Researcher: Which surface does this antibody Fv cover on its target, a Streptomyces profilin?

Target sequence: MRERWQKFMGQGDDFGDQYQRPGGQWSTKPGDEWQQYMDYYLMGSGAFSSGVILDFEGRTLATSYDIQVTEKEGYLLGALVDEPENLGTRSVRIGGNEYANLGHEVRTLYGSNGFNGFLAAKSRTALVACLYVEGQPRSDASNVLEKFVDFLVKKGL

Starting Fv: VH: EVQLVQSGAEVKKPGASVKVSCKASGYTFTNYVIHWVRQAPGQGLEWIGYINPGSGATTYRRKFQGRVTMTADTSTSTVYMELSSLRSEDTAVYYCARLYHPLSDDKRDYWGQGTLVTVSS VL: DVQVTQSPSSLSASVGDRVTITCRSSQSHSSPLSETVFSWYLHKPGKAPQLLIYEASNRASGVPDRFSGSGSGTDFTLTISSLQPEDFATYYCQQLYNPTLTFGQGTKVEIK

Structure prediction before any mutation:
Amino acid sequence: MRERWQKFMGQGDDFGDQYQRPGGQWSTKPGDEWQQYMDYYLMGSGAFSSGVILDFEGRTLATSYDIQVTEKEGYLLGALVDEPENLGTRSVRIGGNEYANLGHEVRTLYGSNGFNGFLAAKSRTALVACLYVEGQPRSDASNVLEKFVDFLVKKGL
Amino acid sequence: EVQLVQSGAEVKKPGASVKVSCKASGYTFTNYVIHWVRQAPGQGLEWIGYINPGSGATTYRRKFQGRVTMTADTSTSTVYMELSSLRSEDTAVYYCARLYHPLSDDKRDYWGQGTLVTVSS
Amino acid sequence: DVQVTQSPSSLSASVGDRVTITCRSSQSHSSPLSETVFSWYLHKPGKAPQLLIYEASNRASGVPDRFSGSGSGTDFTLTISSLQPEDFATYYCQQLYNPTLTFGQGTKVEIK
């Protein structure tokens, strides 16, 4: 993973631009590239208040600073994205937040809690889940998520 | 109306530090990254880095790594850029900006008015 | 690191002239989120930079239609079809390749 980070940032003695996580800690662990993409593209887009990127086992690859998605929550969410059944009677928990009124369009699961909501979709290797709040239209949120997942797919991710 | 308002001009000696503030208004502060860009006299625009105010995450141009620190205070909707170990070549106008973002539905830039930092003996 | 090189460094022109400025990136790839995450800026002394063109060819809000952008891959062009008095300024191209932005060195457009 350190080798992948060095490869991403350049070669030899002269490392490229440096990413720093919240709280000033440098990260060279698995998922560093994922966290940069989340922080810049997803959380910097204006469309979302919170988000998470998970592997298919429900383990966190990247997260916004304000939510904690458990492996169980992540796994169950991923399963529902794959096989969206009985949506009218179900709810889903994401980072301790409950969402109902579930729907599914093509590859994207969505739901709401009042004016707040979520969208979740899979790339080839990851599950992306984003939360929006009142004032962030679902249509804008959907457009951003779809473009981001397309970006991941094009990279083989 | 989106606005970014920066702190006033500063005069510093070599070796000192400067901390420039950028107060944001008219939008949800934590939902967009803020970039810092400078222009030295007779030089072009130079990107320094960005901060995500929601997470506190930063990315710095390599030449500034170790000398620049960006922070955000969500209670005042203000980002800060601190540049240490100042040299005469750090004399520049420093801008904060919420720049065009390819995934955002807002296709506009919003720039602060600029802060002149002068480093002289 | 991505290098972005503008040409020319400066030019002299008269009101009404057609002006063309080019940029070349040292990297051939663009962000997968957009094939061309490339922008053009206008900058006048004492003012903040002004976005003219985003995503290679889209005019920003309020930008006159005499400004146009084109290009793909590593080669990008800004064209001013009929130069106006307010267009004498320095122009910069900018490439976004997350996590970084890179500005070209600038092209100063001066009155002949």

Modeller: It covers the target helix bearing Asp39, Tyr40 and Tyr41, the loop after it, a loop around Asp17 and part of the C-terminal helix. All structures and binding outcomes here are predicted by computation, and none is measured. Numbering is sequential along each chain. Binder residues carry VH or VL, and unlabelled residues are the target's.

Researcher: What does VL N98Y do?

Modeller: VL Asn98, in CDR-L3, only grazes Phe8, Gln36, Tyr37 and Tyr41. The variant ranks far worse than the start, which remains our reference, the best design so far. No reliable pose emerges, perhaps because the ring is too bulky here.

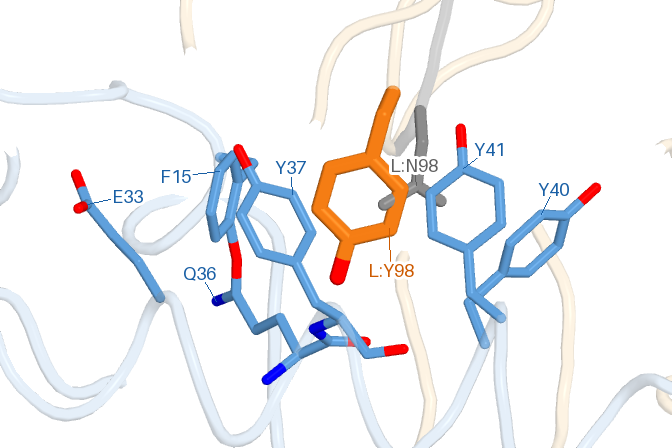
VL N98Y near target Gln36, Tyr37 and Tyr41, with the old side chain gray, the new one orange and target residues blue. Dashes in these pictures mark polar contacts in a single prediction; a bond that most other predictions lack is treated as absent in the text.

Researcher: And VH Y32N, VH L103E and VL S31K together?

Modeller: VH Tyr32 in CDR-H1 rests on Ser45 and Gly46, VH Leu103 in CDR-H3 sits against Tyr41, Val144, Lys147 and Phe148, and VL Ser31 in CDR-L1 has no lasting contact. This ranks far worse, with no dependable pose. Putting a carboxylate into a largely hydrophobic patch is a plausible cause, though it is not isolated.

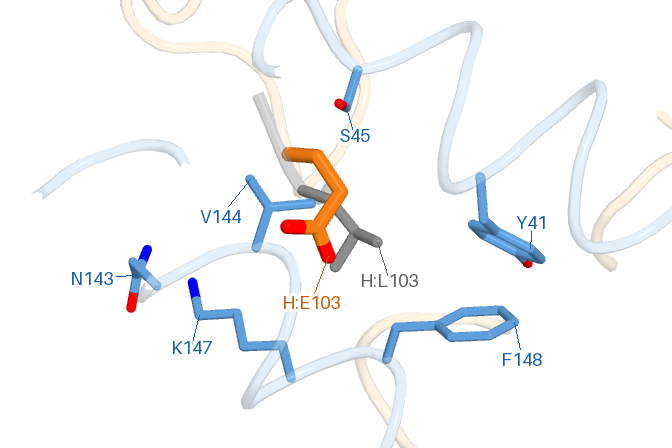
VH L103E, laid onto the earlier pose, with target Tyr41, Val144 and Phe148.

Researcher: What about VH T59V?

Modeller: VH Thr59 in CDR-H2 brushes Asp17, Gln18, Tyr19 and Gln36. Valine ranks worse. It packs against Tyr19, but these mostly polar surroundings may prefer threonine's hydroxyl to a methyl.

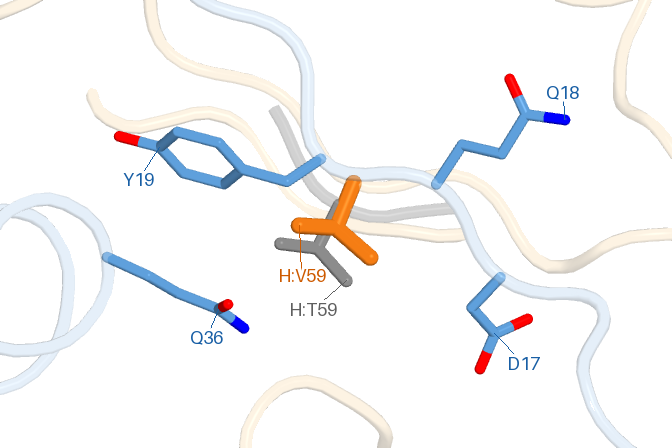
VH T59V with target Asp17, Gln18, Tyr19 and Gln36.

Researcher: How does VL P99F fare?

Modeller: VL Pro99 in CDR-L3 just reaches Gln36. The replacement ranks better and becomes the reference. Phenylalanine lies against Gln36, Tyr37, Tyr40 and Tyr41, and covering that aromatic face probably outweighs the loss of the hydrogen bond from VH His35 to Tyr40.

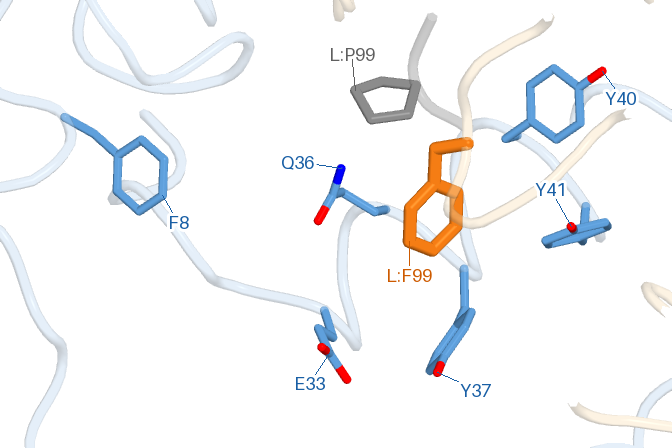
VL P99F with target Gln36, Tyr37, Tyr40 and Tyr41.

Researcher: And VL F99I at the same position?

Modeller: That removes the ring from Gln36 and those tyrosines. It ranks about the same, so VL Phe99 stays. Isoleucine keeps the contacts except Tyr37, while VL Asn98 gains hydrogen bonds to Tyr37 and, through its own backbone, Tyr41. An aromatic side chain seems unnecessary here.

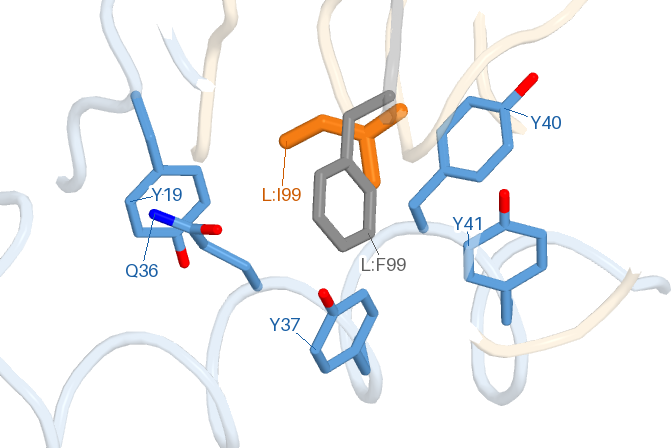
VL F99I, with the old binder laid onto the new pose, near target Gln36, Tyr40 and Tyr41.

Researcher: What happens with VH Y32F, T59Y and H101Y?

Modeller: VH Tyr32 contacts Ser45 and Gly46, and VH Thr59 skims Gln36. VH His101 in CDR-H3 hydrogen-bonds to Tyr40's backbone and nestles against Tyr40, Tyr41, Gly44 and Ser45. The combination ranks far worse and cannot be placed with confidence. Either new tyrosine might crowd the helix, but their effects cannot be separated from the lost hydroxyl at VH 32.

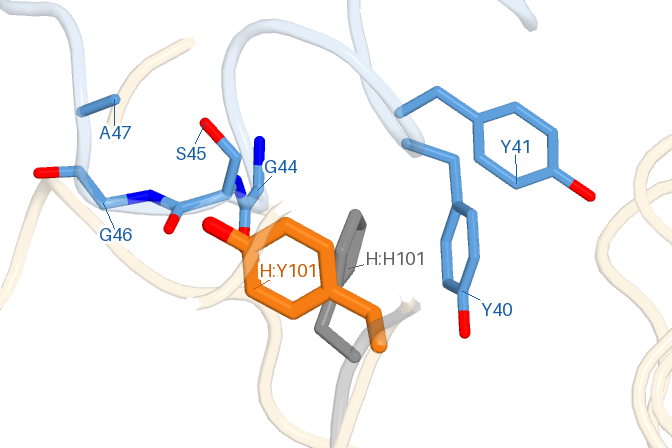
VH H101Y, laid onto the earlier pose, with target Tyr40, Tyr41, Gly44 and Ser45.

Researcher: What about VH L103V alone?

Modeller: The leucine spans Tyr41, Val144, Lys147 and Phe148. With valine, the design ranks far worse. Only the Val144 contact survives there, the Fv shifts, and VH Ser104 loses its hydrogen bond to Ser45's backbone. Valine is hydrophobic too, but apparently too short to bridge the two helices.

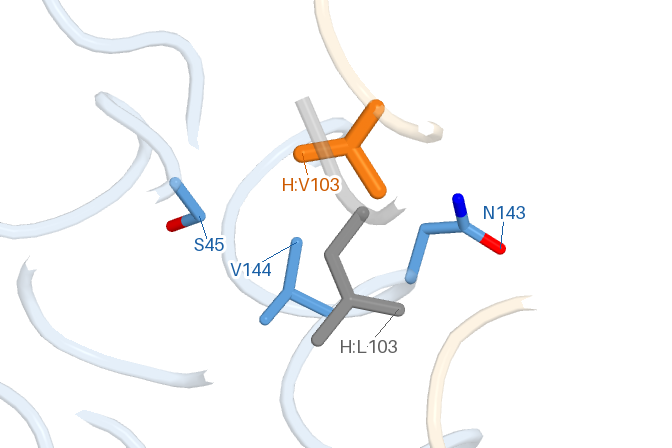
VH L103V, with the old binder laid onto the new pose, near target Ser45, Asn143 and Val144.

Researcher: How does VL N98D compare?

Modeller: In the reference, VL Asn98 makes no consistent target contact. Aspartate ranks better and is carried forward alongside VL Phe99. Its backbone hydrogen-bonds to Tyr41, and VH His35 regains its bond to Tyr40. A negative charge with little change in size may suit the nearby Lys155.

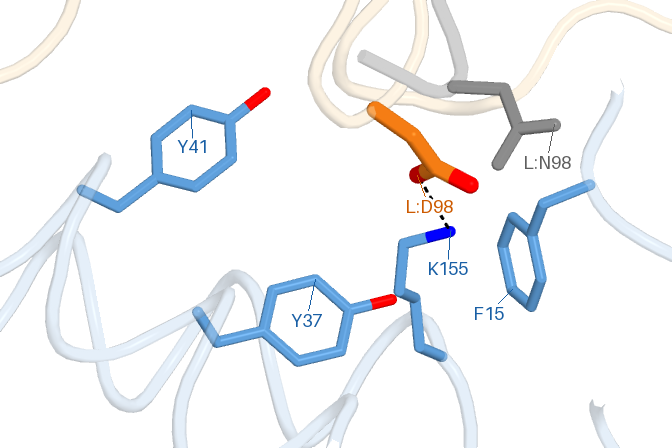
VL N98D with target Tyr37, Tyr41 and Lys155.

Researcher: And VH Y50I?

Modeller: VH Tyr50 in CDR-H2 leans on Tyr40. This variant ranks far worse. Isoleucine still touches Tyr40, but the pose moves, VH His35 loses both its bond and its packing with Tyr40, and VH Ala57 leaves Tyr19. The broad ring probably helps hold Tyr40 where its other partners can reach it.

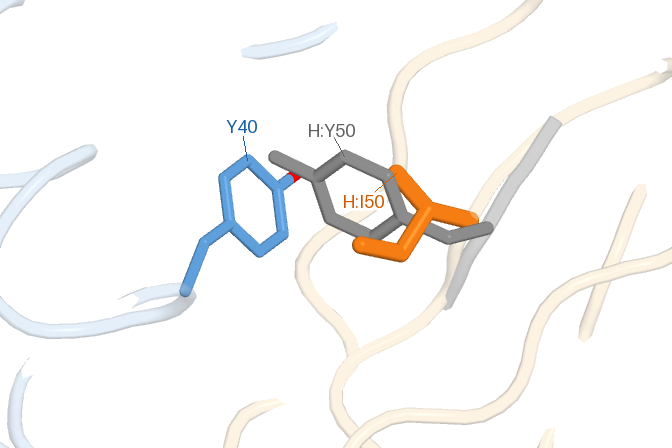
VH Y50I, with the old binder laid onto the new pose, beside target Tyr40.

Researcher: What of VH A57R with VL D98Y and VL F99P?

Modeller: VH Ala57 in CDR-H2 touches Tyr19 and Asp39, the VL Asp98 backbone bonds to Tyr41, and VL Phe99 covers Gln36, Tyr37, Tyr40 and Tyr41. The set ranks far worse, leaving no trustworthy pose. VL Tyr98 is the natural suspect, since it had the same effect alone.

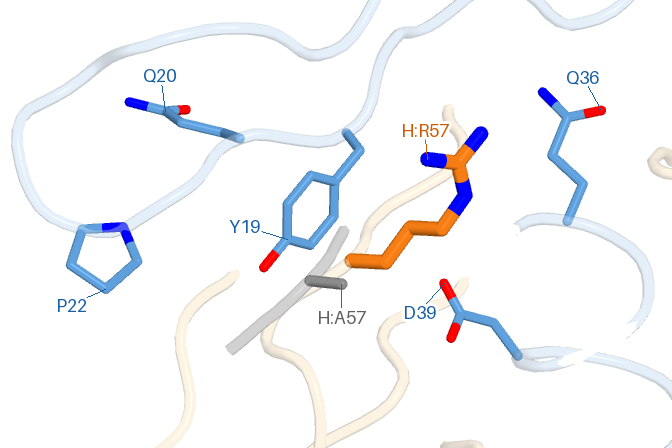
VH A57R with target Tyr19, Gln20 and Asp39.

Researcher: And VH A57R with VH H101N and VL F99P?

Modeller: VH Ala57 and VL Phe99 start with those same contacts, while VH His101 bonds to Tyr40's backbone and touches Tyr40, Tyr41, Gly44 and Ser45. This ranks better, and all three replacements enter the reference.

VH Arg57 forms a salt bridge with Asp39, lies along Trp26 and Gln35, and bonds to Thr63's backbone. VH Asn101 hydrogen-bonds to the backbones of Tyr40, Tyr41 and Gly44, and VL Pro99 now packs against Gln36, Tyr40 and Tyr41. The Fv shifts, giving up backbone bonds to Gln18 and Gln20 and the salt bridge from VH Arg61 to Asp17. Charge pairing and a small amide at the helix end plausibly repay those losses, but no single replacement can take the credit.

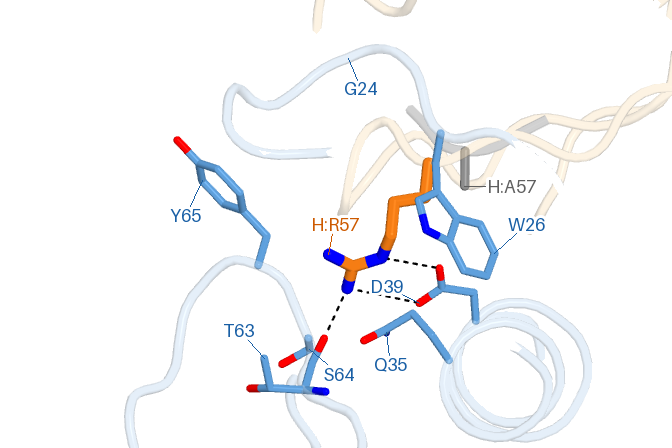
VH A57R with target Trp26, Gln35, Asp39 and Thr63.

Researcher: What does VH S55D do?

Modeller: VH Ser55 in CDR-H2 lightly touches Asp39 and Tyr65. The replacement ranks worse. Aspartate packs against Tyr65 but sits close to Asp39, and in the altered pose VH Asn52 and VH Arg57 no longer pack against Asp39. Repulsion between the carboxylates is the likely reason.

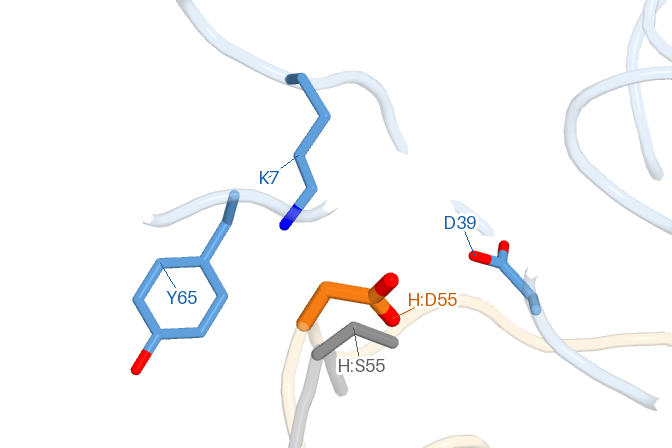
VH S55D with target Asp39 and Tyr65.

Researcher: How about VH L103Y, VH S104Q and VL P99L?

Modeller: VH Leu103 occupies its patch on Tyr41, Val144, Lys147 and Phe148, VH Ser104 grazes Ser45, and VL Pro99 meets Gln36, Tyr40 and Tyr41. Together the replacements rank far worse. VH Tyr103 trades Val144 for Phe151, VH Gln104 only brushes Gly44 and Ser45, and VL Leu99 adds Tyr37. The pose changes, bringing VH Lys107 near the like-charged Lys147. VH Thr59 loses a hydrogen bond to Gln36, and VH Asn101 loses those to Tyr41 and Gly44. The combined bulk may push these polar partners out of alignment.

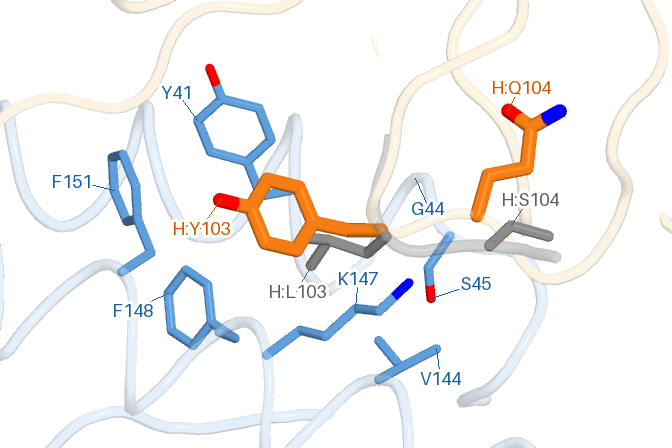
VH L103Y and S104Q with target Tyr41, Ser45, Lys147 and Phe151.

Researcher: And VH N31Y?

Modeller: VH Asn31 in CDR-H1 bonds to Gly46, backbone to backbone. The ranking is essentially unchanged, so asparagine stays. Tyrosine preserves that bond, which needs no particular side chain, and reaches Ser49 and Gln136 in a shifted pose. The contacts don't explain why the extra packing brings no gain.

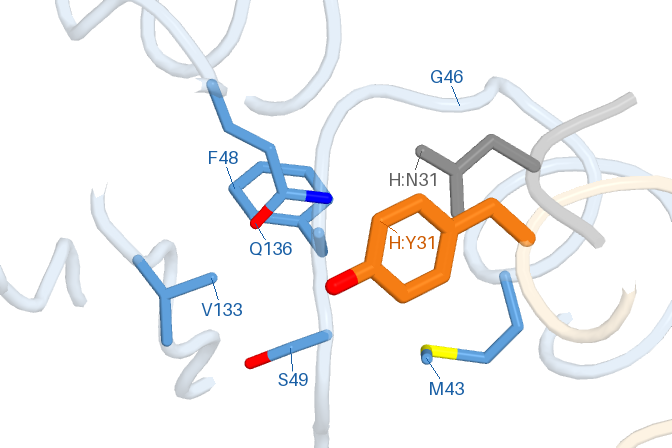
VH N31Y with target Gly46, Ser49 and Gln136.

Researcher: What happens with VH Y50T?

Modeller: VH Tyr50 still rests against Tyr40 in the reference. Threonine ranks far worse, and its placement on the target is uncertain. As with isoleucine, a smaller, branched side chain seems unable to stand in for the ring.

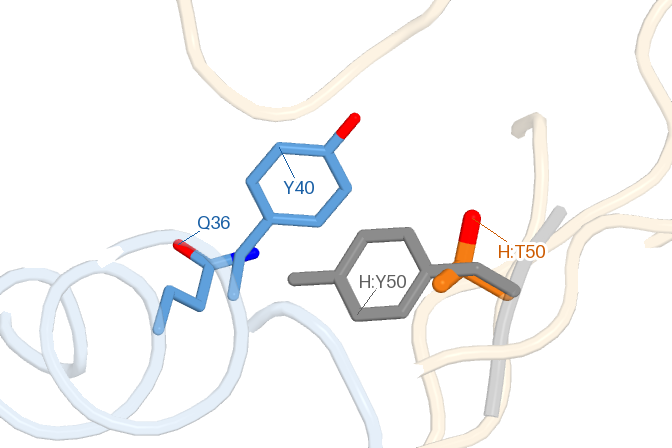
VH Y50T, laid onto the earlier pose, with target Gln36 and Tyr40.

Researcher: And VH G54N, VH T59R and VL L96F?

Modeller: VH Gly54 in CDR-H2 skims Tyr65, VH Thr59 hydrogen-bonds to Gln36, and VL Leu96 in CDR-L3 contacts Tyr40 and Tyr41. The variant ranks far worse, without a reliable pose. Each replacement adds bulk, so crowding is plausible, but its source is unresolved.

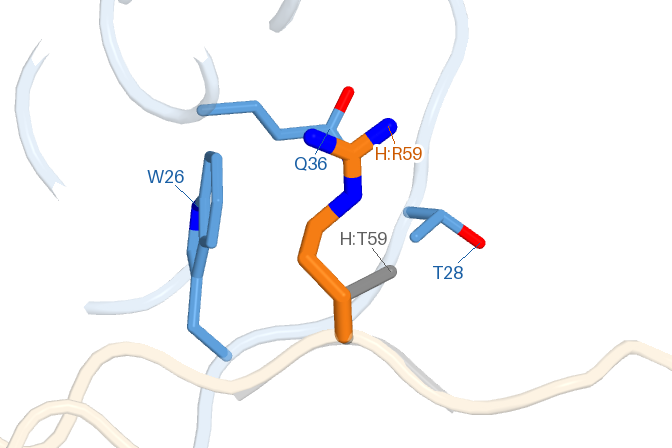
VH T59R, laid onto the earlier pose, with target Trp26, Thr28 and Gln36.

Researcher: Which design ranks best overall?

Modeller: The one carrying VH A57R, VH H101N and VL N98D, with VL Pro99 as in the start. It ranks far better than the starting Fv, and its interface is predicted with confidence.

Its sequence: VH: EVQLVQSGAEVKKPGASVKVSCKASGYTFTNYVIHWVRQAPGQGLEWIGYINPGSGRTTYRRKFQGRVTMTADTSTSTVYMELSSLRSEDTAVYYCARLYNPLSDDKRDYWGQGTLVTVSS VL: DVQVTQSPSSLSASVGDRVTITCRSSQSHSSPLSETVFSWYLHKPGKAPQLLIYEASNRASGVPDRFSGSGSGTDFTLTISSLQPEDFATYYCQQLYDPTLTFGQGTKVEIK

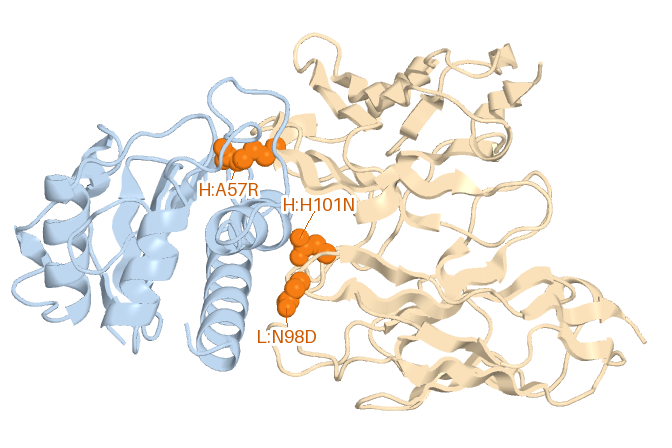
The whole final complex, with the target pale blue, the binder pale orange and side chains that differ from the start as orange spheres.

Researcher: What does this target want from a binder?

Modeller: The predictions favor close packing around Tyr40 and Tyr41. That means an aromatic ring at VH 50, supported by VH Val33, VH His35, VH Pro102 and VL Leu96, and a leucine at VH 103 reaching across to Val144 and Phe148. VL 99 is more permissive, taking proline, phenylalanine or isoleucine depending on context.

Around that core, they favor matched polar groups: VH Arg57 against Asp39 together with VH Asn101 at the helix end, and VH Thr59 bonding to Gln36. VL 98 suits a small acid, which in the best design packs against Tyr37 and forms a salt bridge with Lys155.

They disfavor shrinking VH Tyr50 or VH Leu103, placing an acid beside Asp39, removing the hydroxyl at VH 59 and putting tyrosine at VL 98. Bulkier residues at VH 59, 101 or 103, and a charge at VH 103, also look unfavorable, though that evidence comes only from combined replacements.